Student: Which surface of the target does this binder cover? The target is an (S)-ureidoglycine aminohydrolase cupin domain-containing protein from Alphaproteobacteria: MSAPETGLFNPNPSDNWKPVEGSPTMKTWLEFQTADKTMVTGTWHSTTGTWHSENTPYHEYIYLIAGAIELTADGGETVSVKAGDAFMVEAGFTGTWKVTEPVQKRFCLRLA

The starting design is a 75-residue minibinder: EPIVEIPVSFLDLDEKDDSVNIVVYIVSQFMGGNEKRAKKVLMKVKKQPGKTFYFDVNGVEVEFTNEGESVTVEA

Modelled complex:
Amino acid sequence: MSAPETGLFNPNPSDNWKPVEGSPTMKTWLEFQTADKTMVTGTWHSTTGTWHSENTPYHEYIYLIAGAIELTADGGETVSVKAGDAFMVEAGFTGTWKVTEPVQKRFCLRLA
Amino acid sequence: EPIVEIPVSFLDLDEKDDSVNIVVYIVSQFMGGNEKRAKKVLMKVKKQPGKTFYFDVNGVEVEFTNEGESVTVEA
Repeated sequence: MSAPETGLFNPNPSDNWKPVEGSPTMKTWLEFQTADKTMVTGTWHSTTGTWHSENTPYHEYIYLIAGAIELTADGGETVSVKAGDAFMVEAGFTGTWKVTEPVQKRFCLRLA
Repeated sequence: EPIVEIPVSFLDLDEKDDSVNIVVYIVSQFMGGNEKRAKKVLMKVKKQPGKTFYFDVNGVEVEFTNEGESVTVEA
């Protein structure tokens, strides 16, 4: 028996972010862009469920306003983060974001 | 609610400008990773306040709406 085919829940296959468990939805508001256009800040909401991000090309500094996430690098260990936490997800991260409580995050992205 | 909401002020784009642009990258994720297509669509959409545009990307309908002060992108 072959391994189960990894499903693409988002039908846009070049998307770096795909739902992999449950039916999470996300919304993003871009709020500021630097003059050199390499960096944005904004707000992101997600419902519960799990996303997989693959080789993201940006460093992301995050402050969680609400909710909780279990972050797991592929083949790595899980880190739990919750409302009030600030942390960095560096460019190249490939792993899952298990949203266990609906999330509101403030973020800063900079292309690496 | 919109999936990605982008202030129109971020969309002063030039088709011949090949420099990196994180907003164009983000929108390209709805357009099959095609940054050139994403930029062209954004330039078209920006010019038409109040209009909604639909694109088929690999069997998924992607919707761009110019809300006047912002553009929303939804798949």

Tutor: It covers part of a β-sheet and the neighbouring loops. The binder's first strand pairs with the target strand carrying T28 and L30, while its first helix lies against target V40, Y58, L109 and L111. All structures and binding outcomes here are computed predictions, with no experimental measurements behind them.

Student: The first mutant is G32A, in a binder loop whose backbone hydrogen-bonds to target S14. Does the swap compromise recognition?

Tutor: No, predicted recognition improves, and this becomes the working design, on which later swaps are made. Alanine keeps the same bond, so the contacts don't explain the gain.

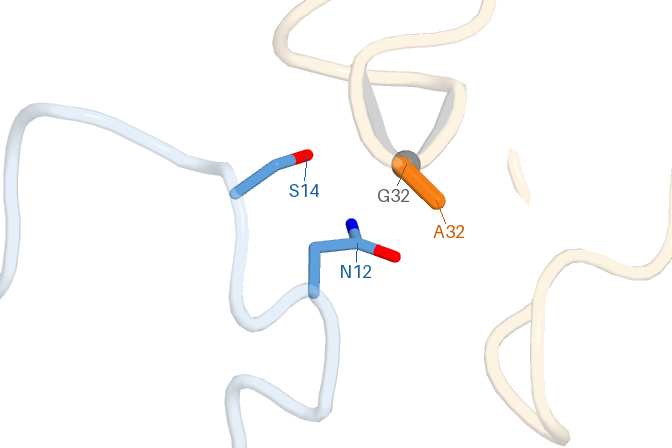
G32A near target N12 and S14, with the old side chain gray, the new one orange and target residues blue. Throughout, dashed lines are the polar contacts of just the one model drawn; the discussion ignores those that don't recur across predictions.

Student: Binder Q29, on the helix, grazes target N12, S14, D15 and N16. How does Q29L alter recognition?

Tutor: It worsens sharply in the prediction, so glutamine stays. The binder shifts, leucine only skims the target, and binder Y25 loses its hydrogen bond to target N16. A hydrophobic side chain probably suits this polar loop poorly.

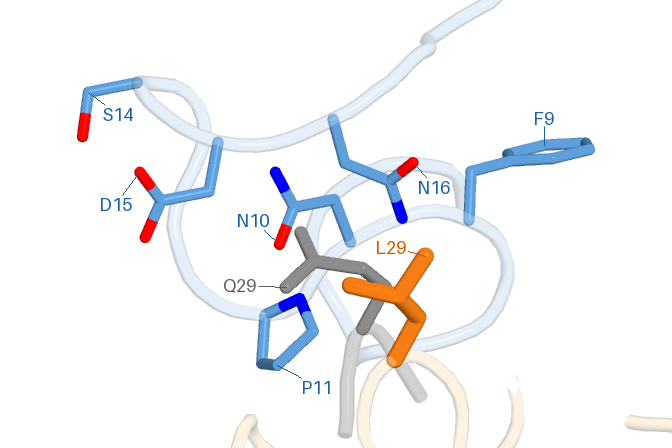
Q29L with target F9, N10, P11, S14, D15 and N16.

Student: Binder N21, just before the helix, rests against target K37. If N21Q were built, would it beat the working design?

Tutor: Probably not; it is predicted to fall short. Glutamine hardly reaches target K37, and binder I22 loses its backbone hydrogen bond to that residue. The extra length may unsettle the start of the helix.

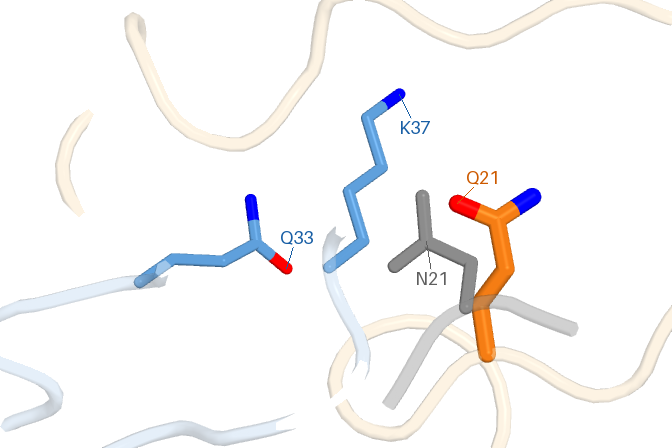
N21Q beside target Q33 and K37.

Student: At the binder's N-terminus, E1 brushes target T25 and M26. Would E1M bind more weakly or more strongly?

Tutor: More strongly, by prediction, so it joins the working design. Methionine also makes only light contact, but elsewhere binder Q29 and G33 gain backbone hydrogen bonds to target D15, and binder V23 meets target Q33. Removing the charge may help, though the local contacts give no clear reason.

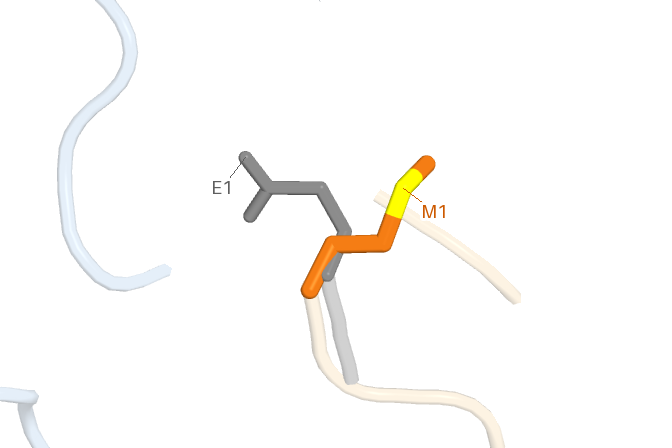
E1M, with no target residue close enough to be drawn.

Student: Binder P2, in the first strand, touches target M26, and binder V20, in a loop, touches target L111. Does P2I+V20P leave binding intact?

Tutor: Yes, and predicted binding improves, so both are carried forward. Isoleucine nestles against target W17, M26 and W51, and binder M1 gains a backbone hydrogen bond with target M26. The new proline has little contact. Better hydrophobic packing and longer strand pairing are plausible causes, but neither swap is tested alone.

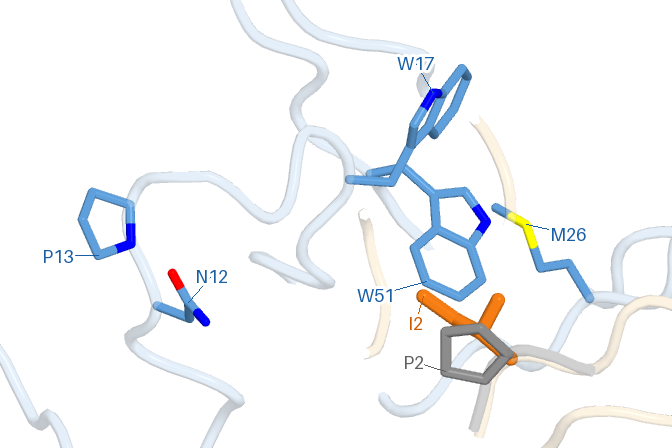
P2I among target N12, P13, W17, M26 and W51.

Student: Binder N34 sits in a loop with no lasting target contact. N34D: good idea or bad for binding?

Tutor: Neither, really. Predicted binding holds steady, and the swap isn't kept. Aspartate finds no partner either, so its charge presumably matters little.

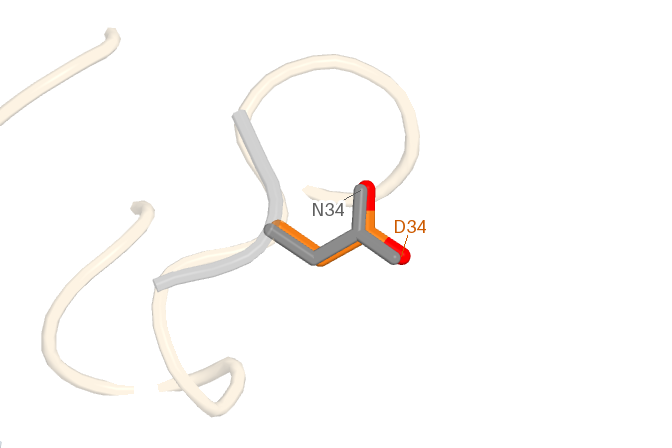
N34D, with no target residue near enough to show.

Student: Binder F10, in a loop, lies along target L30, E31, F32 and Q33. On the helix, binder I22 contacts target T38, M39, V40, Y58, L109 and L111. Does F10I+I22K compromise recognition?

Tutor: Yes, severely in the model, so the pair is dropped. Of its predecessor's partners, binder I10 retains only target Q33. Lysine keeps the backbone bond to target K37 but loses target T38 and M39. Losing a broad aromatic contact and putting charge in a hydrophobic patch could each hurt; this mutant can't separate them.

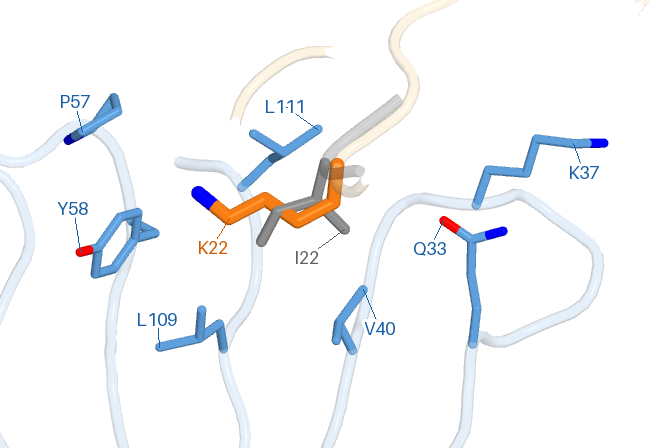
I22K with target Q33, K37, V40, P57, Y58, L109 and L111.

Student: In the working design, binder N21 hydrogen-bonds to target Q33 and leans on target K37. How does N21S alter recognition?

Tutor: Predicted recognition is essentially unchanged, and asparagine stays. Serine loses that bond, while the backbones of binder F10 and D12 gain bonds to target Q33 and K37, respectively. This position seems to accept a shorter side chain more readily than a longer one.

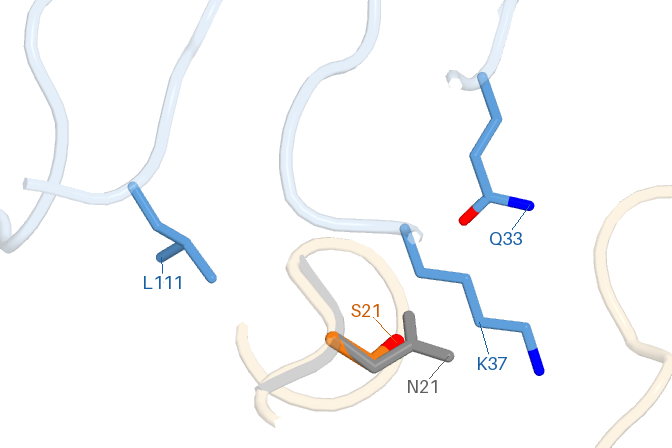
N21S near target Q33, K37 and L111.

Student: On the helix, binder Y25 hydrogen-bonds to target N16 and sits against target P57 and Y58. Binder M31, in a loop, has no regular partner. Would Y25V+M31F outdo the working design?

Tutor: Probably not; they come out even in the prediction, so neither is adopted. Valine touches target P57 and L111, and phenylalanine has no stable contact. Binder I26 now reaches target L109, which may help offset the lost tyrosine contacts.

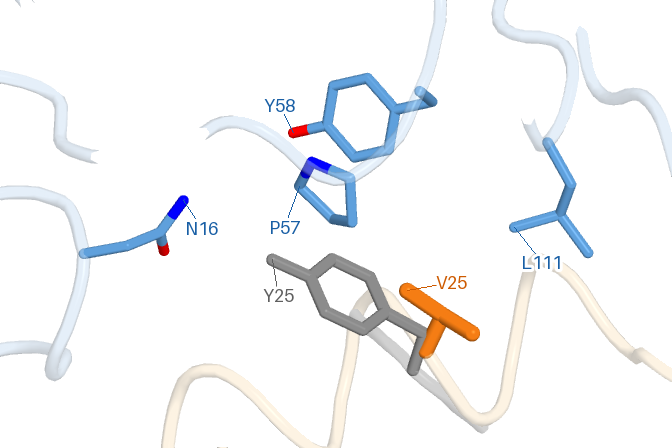
Y25V with target N16, P57, Y58 and L111.

Student: Binder A32 has that backbone bond to target S14. Would A32M bind more weakly or more strongly?

Tutor: Probably neither; computed binding is roughly equal, and alanine remains. Methionine gives up the bond and just grazes target P11, suggesting that this bond is dispensable.

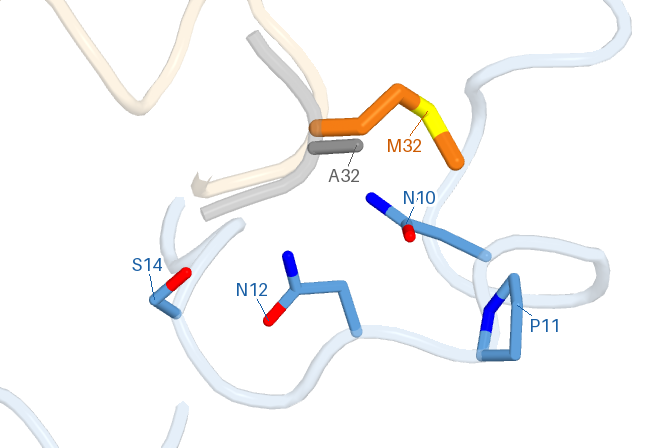
A32M beside target N10, P11, N12 and S14.

Student: On the binder helix, V23 lightly touches target L30, Q33 and V40, while I26 presses on target L30. Does V23Y+I26V leave binding intact?

Tutor: No, predicted binding is badly impaired, and both are discarded. Tyrosine contacts those neighbours more fully and hydrogen-bonds to target Q33, but valine loses hold of the target. Binder N21 loses its contacts too, as does the backbone of binder I22 with target K37. Added bulk may lever the helix away, shortening may leave a gap, or both.

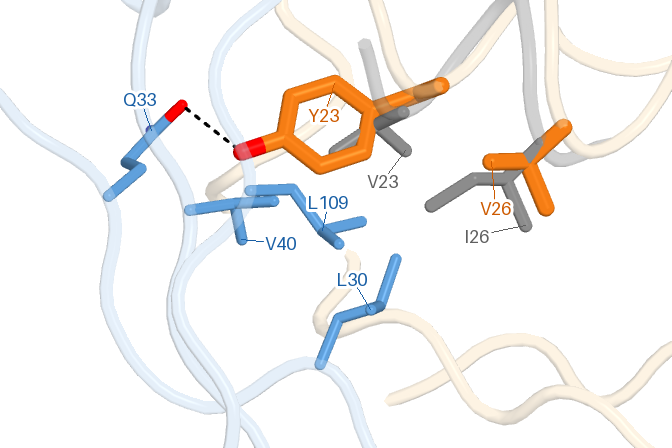
V23Y+I26V with target L30, Q33, V40 and L109.

Student: Binder Q29 now hydrogen-bonds to the backbone of target S14 and N16. Is Q29T a good or bad idea?

Tutor: Neither; expected affinity holds steady, and glutamine is retained. Threonine makes a backbone bond with target D15 instead, as does binder G33. Unlike leucine, a small polar residue seems compatible with this loop.

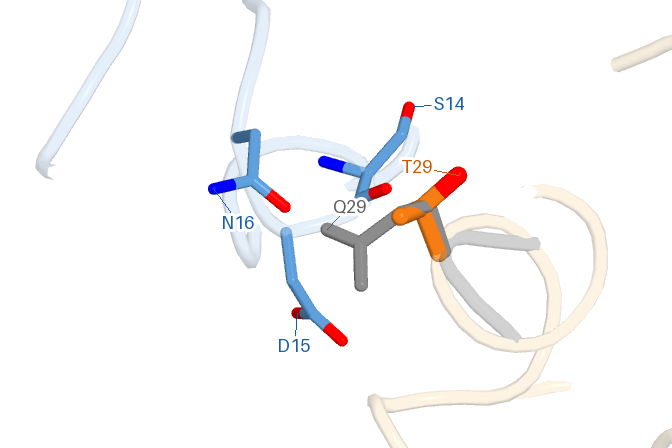
Q29T near target S14, D15 and N16.

Student: Binder I3 and E5 pair with the backbone of target M26, T28 and L30. The isoleucine also touches target K27, while the glutamate forms a salt bridge with it and a hydrogen bond to target W29. Does I3W+E5Y compromise recognition?

Tutor: No, modelled recognition is unaffected, and the working design stands. Both rings lie against target W29. The glutamate's salt bridge and side-chain hydrogen bond go, but the backbone pairing survives, which probably explains the tolerance.

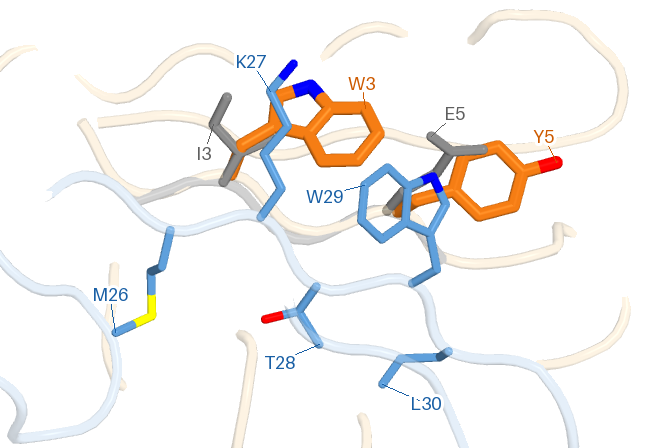
I3W+E5Y along target M26, K27, T28, W29 and L30.

Student: Binder M1 rests on target T25 and pairs with the backbone of target M26, while binder A32 bonds to target S14. How does M1S+A32G alter recognition?

Tutor: It is predicted to stay about the same, so neither is kept. Serine preserves the backbone pairing without the packing, and glycine only brushes target D15. The contacts don't explain why undoing the earlier G32A costs nothing evident in this combination.

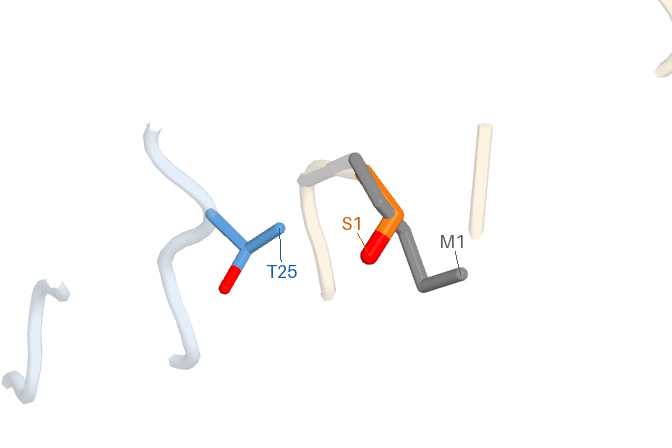
M1S beside target T25.

Student: Binder N58, in a loop, scarcely reaches target N12. If built, would N58L beat the working design?

Tutor: Probably not; the prediction has them level, and asparagine stays. Leucine makes no persistent contact, so the position appears peripheral.

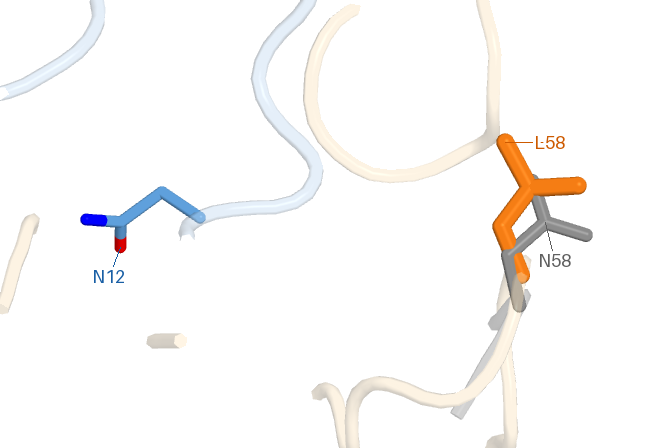
N58L near target N12.

Student: Back to binder I22, which sits in the patch around target V40 and L109. Would I22R alone bind more weakly or more strongly?

Tutor: Far more weakly, the model suggests, so isoleucine stays. Arginine keeps target T38, V40 and L111 but loses target M39, Y58 and L109, along with the backbone bond to target K37. A long, charged side chain likely fits this hydrophobic patch poorly, in keeping with the lysine-containing mutant.

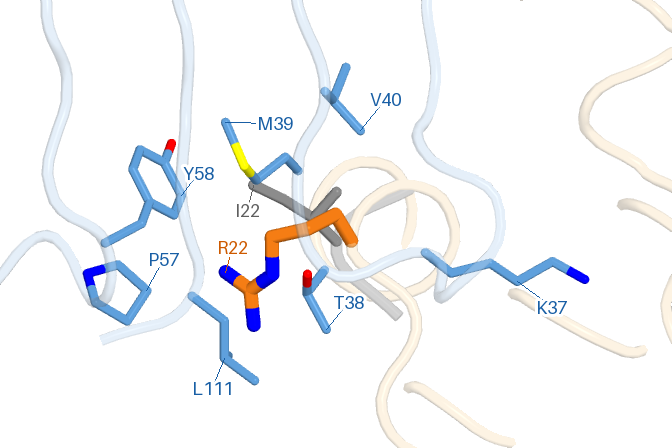
I22R among target K37, T38, M39, V40, P57, Y58 and L111.

Student: Binder Y25 bridges target N16, P57 and Y58. Does Y25W leave binding intact?

Tutor: Yes, predicted binding is essentially untouched, and tyrosine is retained. Tryptophan lies against the same residues without the hydrogen bond to target N16. Together with the valine mutant, this suggests that the hydroxyl is optional.

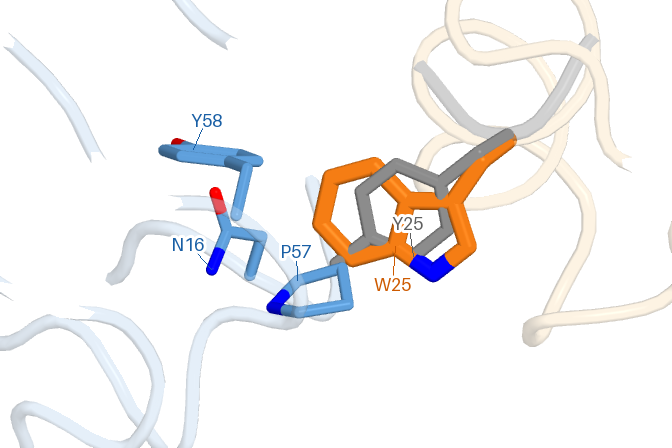
Y25W with target N16, P57 and Y58.

Student: Binder F10 covers target L30 through Q33, and binder Q29 bonds to target S14 and N16. F10W+Q29F: good idea or bad?

Tutor: Bad idea; predicted binding drops, and the pair is set aside. Tryptophan keeps the same partners. Binder F29 touches target D15, N16 and P57 but lacks glutamine's hydrogen bonds, and binder N21 and Y25 lose theirs. The resemblance to Q29L points toward position 29, though tryptophan may contribute.

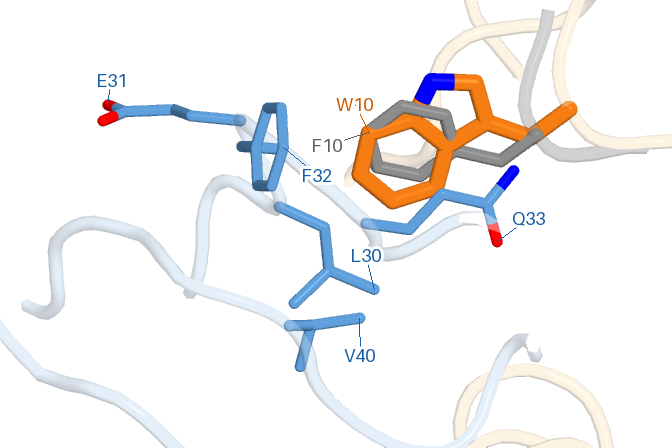
F10W with target L30, E31, F32, Q33 and V40.

Student: Binder G33, in a loop, bonds through its backbone to target S14. Does G33N compromise recognition?

Tutor: No, computed recognition is about the same, and glycine stays. The backbone bond moves to target D15. Binder Q29 also bonds there, while it and binder Y25 lose their bonds to target N16. This loop seems to allow several comparable arrangements.

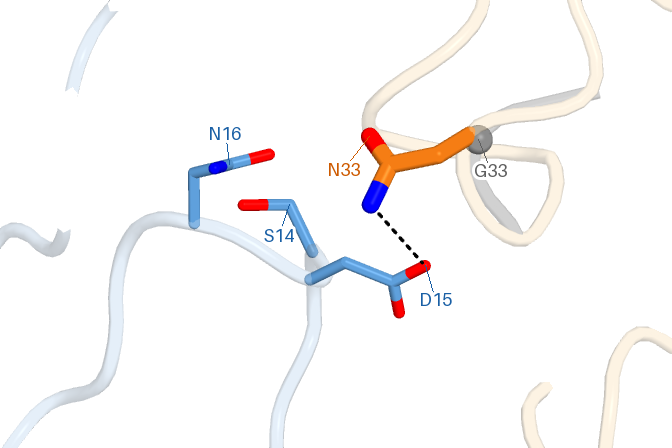
G33N near target S14, D15 and N16.

Student: Which design ranks best overall?

Tutor: The one carrying E1M+P2I+V20P+G32A, predicted to bind far better than the start: MIIVEIPVSFLDLDEKDDSPNIVVYIVSQFMAGNEKRAKKVLMKVKKQPGKTFYFDVNGVEVEFTNEGESVTVEA

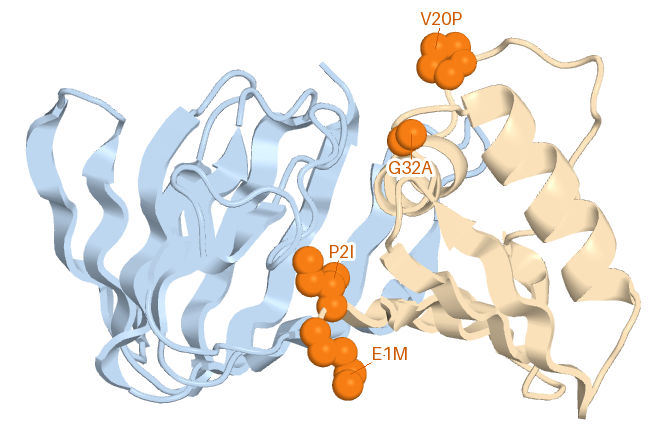
The final complex, with the target pale blue, the binder pale orange and side chains that differ from the start as orange spheres.

Student: So what does this target want from a binder?

Tutor: The predictions favor a binder strand paired with the backbone of target M26, T28 and L30. Binder positions 3 and 5 accept aromatic side chains while that pairing holds. Methionine is preferred to glutamate at position 1, and isoleucine at 2, introduced with proline at 20, reaches target W17 and W51.

They also favor a hydrophobic centre, most clearly binder I22 against target V40, Y58, L109 and L111. Keeping binder F10, a small V23 and I26 around target L30 looks prudent, although that evidence comes from paired swaps. At the rim, they favor a short polar residue at binder position 21 and a polar one at 29, with more freedom at 25, 32 to 34, and 58.

They argue against positive charge at binder position 22, a longer side chain at 21, hydrophobic residues at 29, and enlarging 23 while shortening 26.